Designing an antibody Fv against mouse RNA-binding protein 12B-A

Target, RNA-binding protein 12B-A (Rbm12b1) from Mus musculus: FYVHLKNLSLNTNKRDLRNLFRDTDLTNDQIKFVYKDERRTRYAFVMFKNQKDYNTALGLHKTVLQYRPVLIDPVSR

Starting Fv, with heavy (HC) and light (LC) chains each numbered sequentially: VH: QVQLVQSGAEVKKPGASVKVSCKGSGYTFTDYYMHWVRQAPGQRLEWIGEINPYSGDTKYNQKFKGRVTLTVDISASTAYMELSSLRSEDTAVYYCARDEDYYDAFDIWGQGTLVTVSS VL: DVVMTQSPLSLPVTPGEPASISCRSSQSLVYSEGYTYLSWYLQKPGQSPQLLIYKVSNRDSGVPDRFSGSGSGTDFTLKISRVEAEDVGVYYCMQGTHWPYTFGQGTKVEIK

A model of the two together, with the target as the first chain:
């Protein structure tokens, strides 16, 4: 169960994402920031171990984090 | 309102250095990459390099590596481009441009700074 | 470096008529995650460039819907459905997929 996070602040770290998803069972190894040629982007992937946490995460779509609404989209395989 | 305001025109002799400033306002300065682009008279736009104002990390066009230095002063919300060992072919308008990384495109540009290199 | 080639380099237009500008890259602009980092800018006389289109086909905020972008891979097009007097200037494509970033030579649009 993967979600695609978009529009992240470039200052966002894994602790910030764990706090955003605090109602889920999320650890740092489930979070992968996307880089373009070793530069940080505004994208990340987060894996959830079960459907309940995945649905909880999708429900946070457009939550403001560091002055930016985080876009949270389902990822098909 | 979001804007980038650059320092004024410069006239330099060959072999000198120039430092152009770019002050950002109306947005979170450290949340956007800053790029520098130049345009020589009648020529296309040419990318010089980028800086991440949060980390200070830079990337330079190989054409300018060794002569260009990009820096920031976070407390002043200001980016700087310094170009050394100036040649007459460095005569151009120099722009700073904010990168909206979500777009991977330059959404806000400074007004430009004319640098003239002549003997 | 990726070479960006625009056509035509000069485009005289009659107000109210459509205009079309081609941009071709020497390499595919599709990045590993599937996005294509091709953008279009307008430089009006005496002004800085301004963003029109990002990621091939997305208009920047405040850009009129008479501007549209299309294309894929190595071939891209900017269209103006009805040219207005305020649309005169030089249009540039830029690729942001490959380091270093590179621009096309520009297309000067002017009223005839």
């Amino acid at each position: 169960f993967y979600v695609h996070l978009k529009n992240l602040s470039l200052n966002t770290n894994k602790r910030d994402l764990r706090n955003l998803f605090r109602d889920t069972d999320l650890t740092n190894d489930q979070i992968k920031f996307v880089y373009k040629d070793e530069r940080r982007t505004r994208y990340a992937f987060v894996m959830f171990k079960n459907q309940k946490d995945y649905n909880t995460a999708l429900g946070l779509h457009k939550t403001v984090l560091q002055y930016r609404p985080v876009l949270i989209d389902p990822v098909s395989r | 309102q979001v804007q980038l305001v650059q320092s004024g025109a410069e006239v330099k002799k060959p072999g000198a250095s120039v430092k152009v400033s770019c002050k950002g306002s109306g947005y979170t300065f450290t949340d956007y990459y800053m790029h520098w682009v130049r345009q020589a008279p009648g020529q296309r736009l040419e990318w010089i390099g980028e800086i991440n104002p949060y980390s200070g990390d830079t990337k330079y066009n190989q054409k300018f590596k060794g002569r260009v230095t990009l820096t920031v002063d976070i407390s002043a919300s200001t980016a700087y481009m310094e170009l050394s060992s100036l040649r007459s072919e460095d005569t151009a308008v120099y722009y700073c441009a904010r990168d909206e990384d979500y777009y991977d495109a330059f959404d806000i540009w400074g007004q430009g700074t004319l640098v003239t290199v002549s003997s | 470096d990726v070479v960006m080639t625009q056509s035509p380099l000069s485009l005289p237009v009659t107000p109210g008529e459509p205009a079309s500008i081609s941009c071709r890259s020497s390499q595919s602009l599709v990045y590993s995650e599937g996005y294509t980092y091709l953008s279009w800018y307008l430089q009006k006389p005496g002004q800085s460039p301004q963003l029109l289109i990002y990621k091939v086909s997305n208009r920047d905020s405040g850009v009129p819907d008479r501007f549209s972008g299309s294309g894929s891979g190595t071939d891209f097009t900017l269209k103006i459905s009805r040219v207005e007097a305020e649309d005169v200037g030089v249009y540039y494509c830029m690729q942001g997929t490959h380091w270093p970033y590179t621009f096309g030579q520009g297309t000067k649009v002017e009223i005839k």

Nothing here is measured; every structure and every effect on binding is a model's prediction.

Trial 1 puts serine in place of HC Tyr103 in CDR-H3. The starting design, our first template, has no reliable placement on the target, so its contacts are unknown. The variant is likely to bind about as well as the template. Its placement is also uncertain, and the swap is dropped.

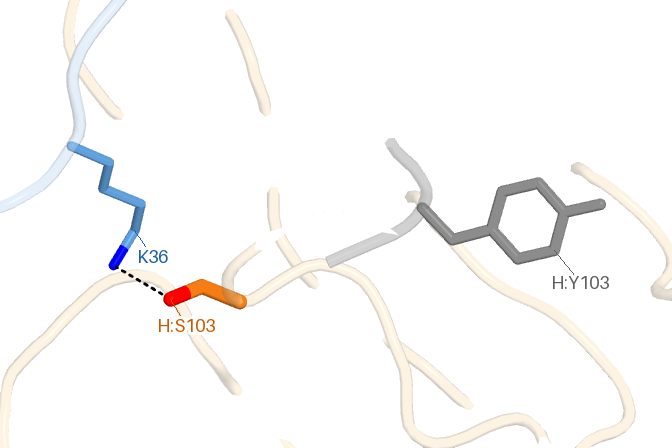
Serine (orange) in place of HC Tyr103 (gray), with target Lys36 (blue) and the old binder overlaid on the new pose. In every panel, a dashed line is a polar contact in that particular model; the description keeps to bonds found in a majority of the models.

Trial 2 puts glycine in place of HC Asp101 and leucine in place of HC Asp104, CDR-H3 residues with no known partners. When the pair is modeled, the complex is essentially unaffected. No dependable pose emerges, and the template stays.

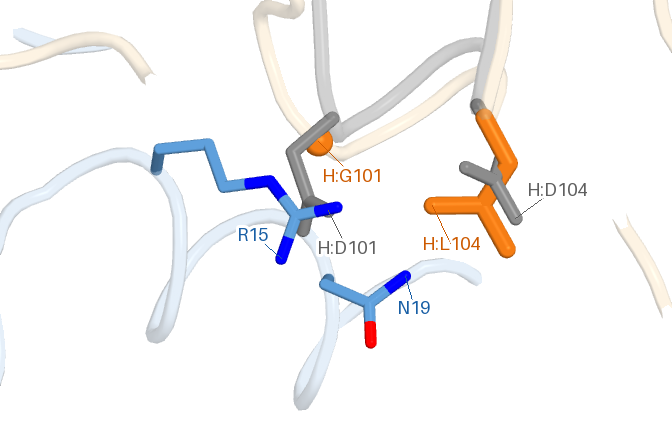
Glycine and leucine in place of HC Asp101 and Asp104, with target Arg15 and Asn19 and the old binder overlaid on the new pose.

Trial 3 puts serine in place of HC Glu100 and glycine in place of HC Asp101, in the same unplaced loop. In the prediction, the change probably hurts binding. There are no trustworthy contacts to explain why, and neither swap is kept.

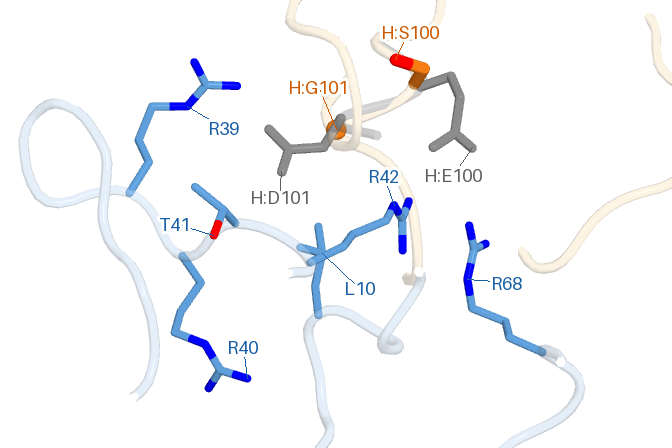
Serine and glycine in place of HC Glu100 and Asp101, with target Arg39, Arg42 and Arg68.

Trial 4 puts tyrosine in place of HC Thr28 (CDR-H1), tryptophan in place of HC Asp57 (CDR-H2) and glycine in place of HC Asp101, all without known contacts. On this prediction, the swaps would make binding far stronger, and the variant becomes the template. A defined pose appears: HC Tyr28 rests against target Tyr67, HC Trp57 lies along target Glu38 and Arg39, and HC Gly101 grazes target Arg39 and Arg42. The rings plausibly add packing surface while glycine lets the loop settle, but this trial cannot divide the credit.

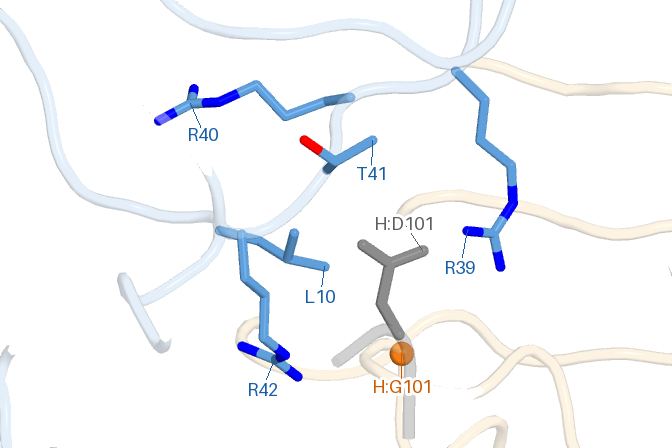
Glycine in place of HC Asp101, with target Leu10 and Arg39 through Arg42.

Trial 5 puts threonine in place of HC Tyr28, which touches target Tyr67, and aspartate in place of HC Trp57, which covers target Glu38 and Arg39. Benchmarked against the template, the variant ranks lower for predicted binding and is dropped. Neither small residue holds a contact, and a new hydrogen bond from the HC Tyr102 backbone to target Tyr43 apparently cannot compensate. This variant is simply the start plus HC Gly101, so the glycine seems sufficient to establish a pose.

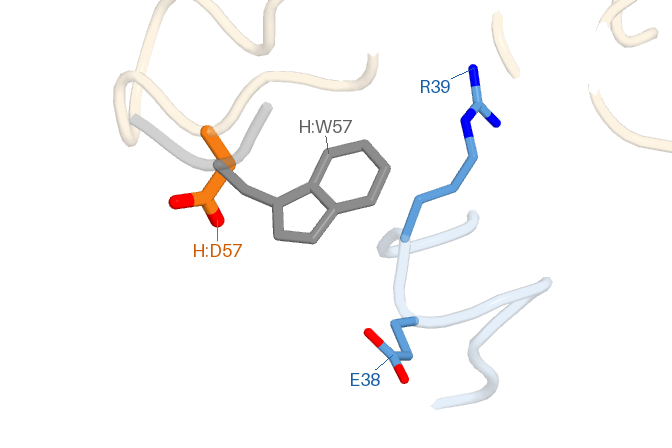
Aspartate in place of HC Trp57, with target Glu38 and Arg39.

Trial 6 repeats both swaps of trial 5 and adds histidine in place of HC Asp104, which forms salt bridges with target Lys36 and Arg39. When these are modeled, the complex is greatly destabilized, so the template stays. The pose becomes unreliable. Only the histidine separates this from trial 5, suggesting that the negative charge helps anchor the loop.

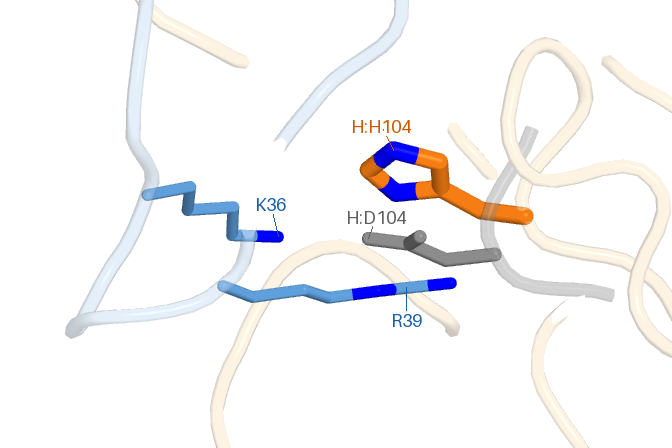
Histidine in place of HC Asp104, with target Lys36 and Arg39.

Trial 7 combines the trial 5 swaps with asparagine in place of HC Asp104, the partner of target Lys36 and Arg39. The change is predicted to hurt binding severely and is discarded. Again no clear pose forms. Asparagine has nearly the shape of aspartate but is neutral, which points to charge as the requirement.

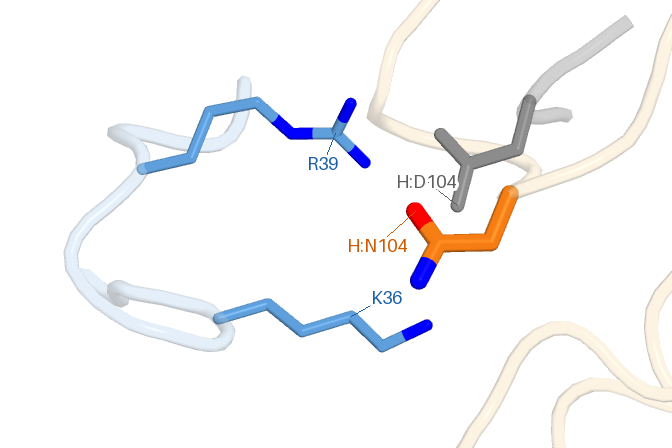
Asparagine in place of HC Asp104, with target Lys36 and Arg39.

Trial 8 combines the trial 5 swaps with tryptophan in place of HC Glu100, whose backbone hydrogen-bonds to target Arg42. On this prediction, the set would make binding weaker, and the template stands. The decline resembles that of trial 5, so tryptophan's own cost is unclear. The pose does become uncertain, perhaps because a bulky neutral ring suits this basic patch poorly.

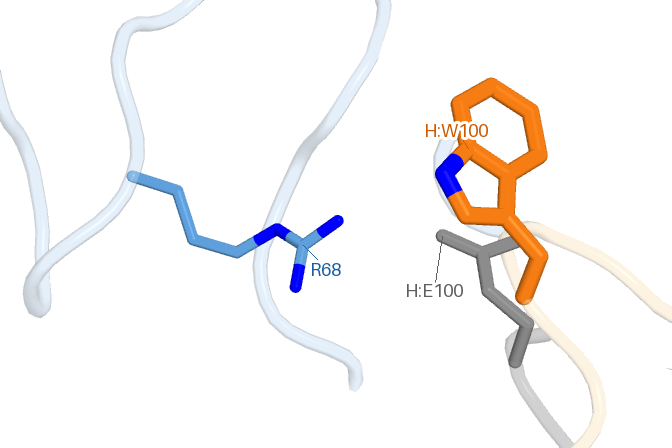
Tryptophan in place of HC Glu100, with target Arg68.

Trial 9 puts glutamate in place of HC His35, a CDR-H1 residue that just brushes target Arg39. Against the template, the variant ranks higher for predicted binding and replaces it. HC Glu35 forms a salt bridge with that arginine, the likely source of the gain. Hydrogen bonds also appear from LC Tyr101 to target Arg39 and from the LC Thr97 backbone to target Lys36. Meanwhile HC Asp104 loses its bridge to target Lys36, and HC Tyr102 and LC Trp99 lose their packing against target Arg42 and Asp37, respectively.

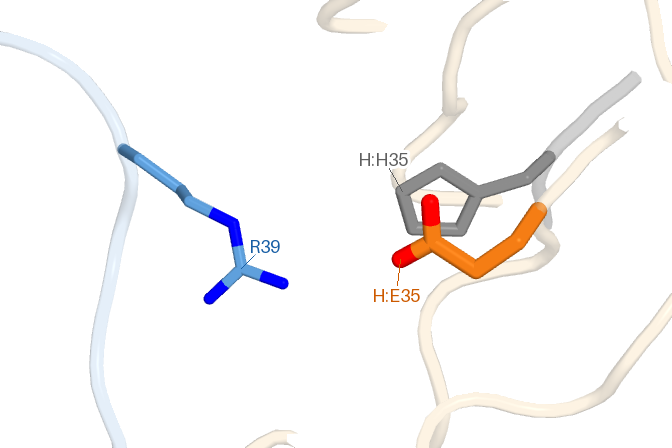
Glutamate in place of HC His35, with target Arg39.

Trial 10 puts threonine in place of HC Tyr28, histidine in place of HC Glu35 and arginine in place of HC Trp57. Between them, the old residues engage target Tyr67, Glu38 and Arg39. In the model, the complex is strongly destabilized, and the swaps are dropped. HC Thr28 and Arg57 find no lasting partner, HC His35 only skims target Arg39, and the LC hydrogen bonds from trial 9 vanish. Arginine could in principle pair with target Glu38, but the neighboring arginines may repel it.

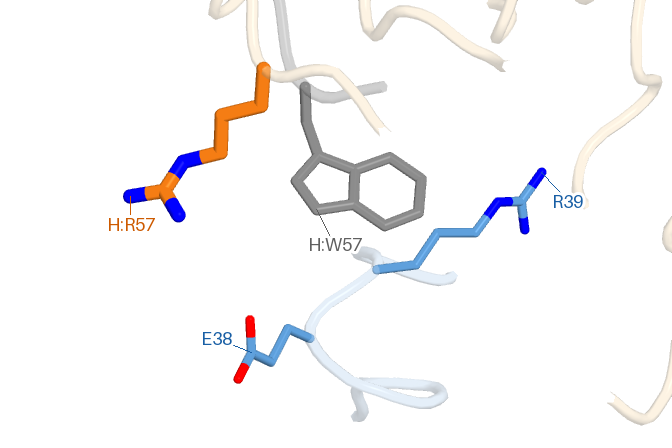
Arginine in place of HC Trp57, with target Glu38 and Arg39.

Trial 11 puts isoleucine in place of HC Tyr28, histidine in place of HC Glu35 and aspartate in place of HC Trp57, again the partners of target Tyr67, Glu38 and Arg39. The change is expected to hurt binding greatly and is not kept. HC Ile28 still sits against target Tyr67, so the damage more likely comes from losing the HC Glu35 salt bridge, the HC Trp57 packing and the same LC hydrogen bonds.

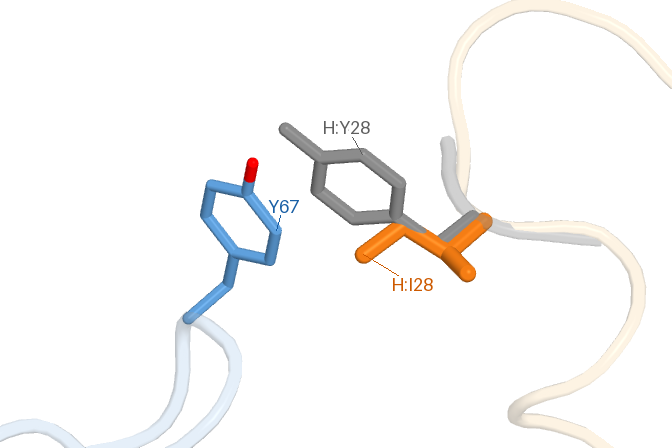
Isoleucine in place of HC Tyr28, with target Tyr67.

Trial 12 puts aspartate in place of LC Gly34 and asparagine in place of LC Tyr35 (CDR-L1), phenylalanine in place of LC Asp60 (CDR-L2), and tyrosine in place of LC Trp99 (CDR-L3). LC Tyr35 leans on target Tyr43 and LC Trp99 on target Arg39, while the others lack steady partners. On this prediction, the set would make binding slightly stronger, and it enters the template. Of the new residues, only LC Tyr99 reaches the target, lightly, at Asp37 and Arg39. The benefit may be indirect: HC Tyr102 regains target Arg42, and target Lys36 trades its bond to LC Thr97 for the HC Asp104 salt bridge and packing with LC Tyr37. No single swap can be credited.

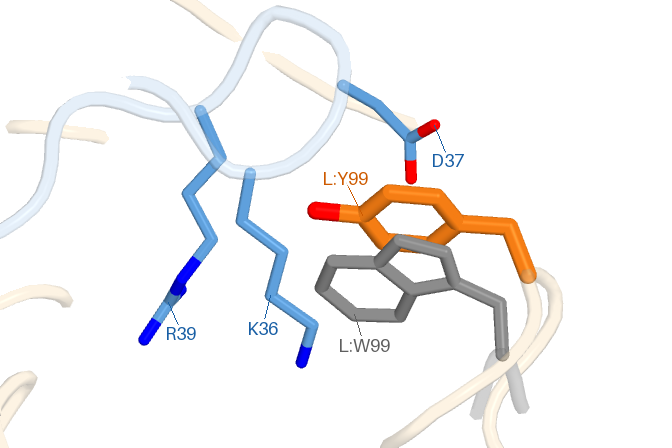
Tyrosine in place of LC Trp99, with target Lys36, Asp37 and Arg39.

Trial 13 puts glutamate in place of HC Tyr28, which lies on target Tyr67, and histidine in place of HC Glu35, which pairs with target Arg39. The variant ranks about equally with the template for predicted binding and is not adopted. HC Glu28 keeps the packing, but HC His35 hardly reaches the arginine. New hydrogen bonds from HC Tyr102 to target Asn7, and packing of HC Asp104 against target Lys36, may offset the lost bridge.

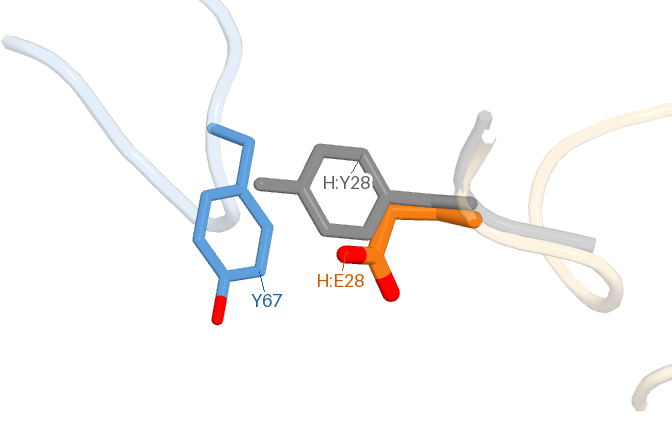
Glutamate in place of HC Tyr28, with target Tyr67.

Trial 14 puts serine in place of HC Tyr54, a CDR-H2 residue resting on target Asn11. The variant is likely to bind about as well as the template, which stays. Serine makes only glancing contact with target Leu10 and Asn11, so the ring seems to contribute little.

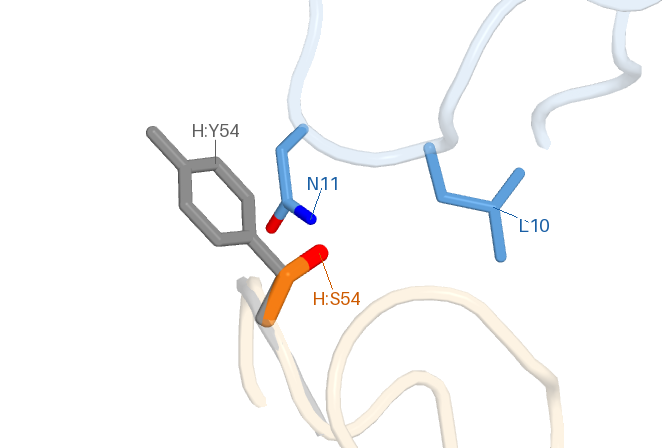
Serine in place of HC Tyr54, with target Leu10 and Asn11.

Trial 15 puts threonine in place of HC Tyr28, beside target Tyr67, and tyrosine in place of HC Trp57, over target Glu38 and Arg39. When the pair is modeled, the complex is slightly destabilized, and the template is retained. HC Tyr57 preserves the packing, which may explain the mild cost, while HC Thr28 loses touch. Elsewhere, HC Thr30, HC Tyr102 and LC Tyr37 release target Asn11, Arg42 and Lys36, respectively, as new contacts form with target Tyr35, Asp37 and Tyr43.

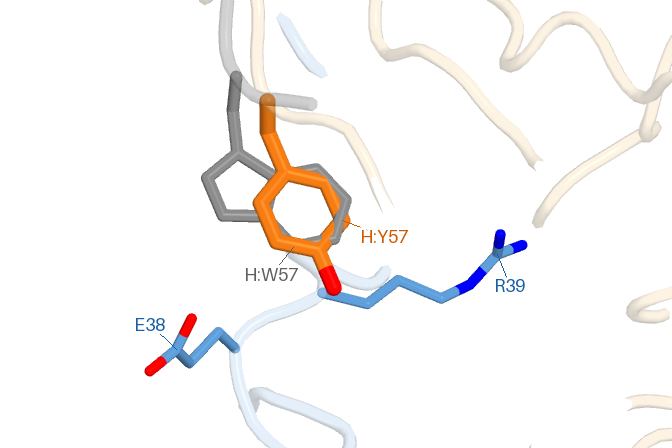
Tyrosine in place of HC Trp57, with target Glu38 and Arg39.

The best design comes from trial 12, carrying HC Tyr28, Glu35, Trp57 and Gly101 with LC Asp34, Asn35, Phe60 and Tyr99. It is predicted to bind far better than the start, with moderate confidence in the interface.

Final design: VH: QVQLVQSGAEVKKPGASVKVSCKGSGYYFTDYYMEWVRQAPGQRLEWIGEINPYSGWTKYNQKFKGRVTLTVDISASTAYMELSSLRSEDTAVYYCARDEGYYDAFDIWGQGTLVTVSS VL: DVVMTQSPLSLPVTPGEPASISCRSSQSLVYSEDNTYLSWYLQKPGQSPQLLIYKVSNRFSGVPDRFSGSGSGTDFTLKISRVEAEDVGVYYCMQGTHYPYTFGQGTKVEIK

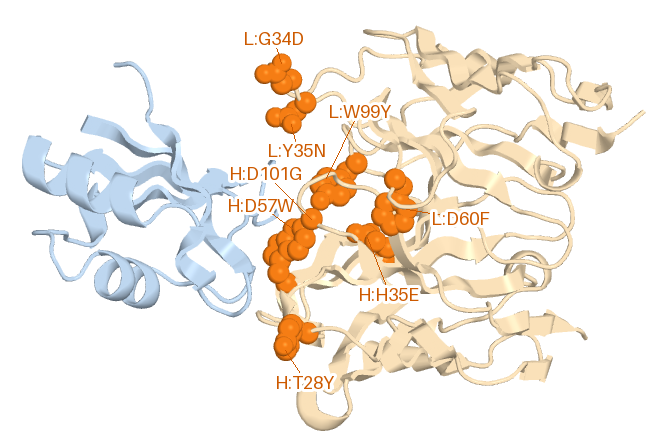
The final complex, with the target pale blue, the binder pale orange and side chains that differ from the start as orange spheres.

The predictions favor acidic side chains facing this target's basic loops. HC Glu35, Glu50, Asp99 and Asp104 surround target Arg39, and HC Asp104 also reaches target Lys36. HC Asp31 pairs with target Arg42 and Arg68, and HC Glu100 with target Arg68. Among the acids varied, the case is clearest for HC Asp104; HC Glu35 helps, but its loss can apparently be offset. Glycine at HC 101 seems to establish the pose, provided HC Glu100 and Asp104 remain.

Around these charges, the predictions favor an aromatic ring at HC 57 over target Glu38 and Arg39, and a side chain at HC 28 long enough to reach target Tyr67. HC Tyr33 and Tyr102 and LC Tyr31 and Tyr37 add packing, though none is varied here, while HC 54 tolerates serine. The predictions disfavor removing the charge at HC 104, or combining threonine at HC 28 with aspartate or arginine at HC 57.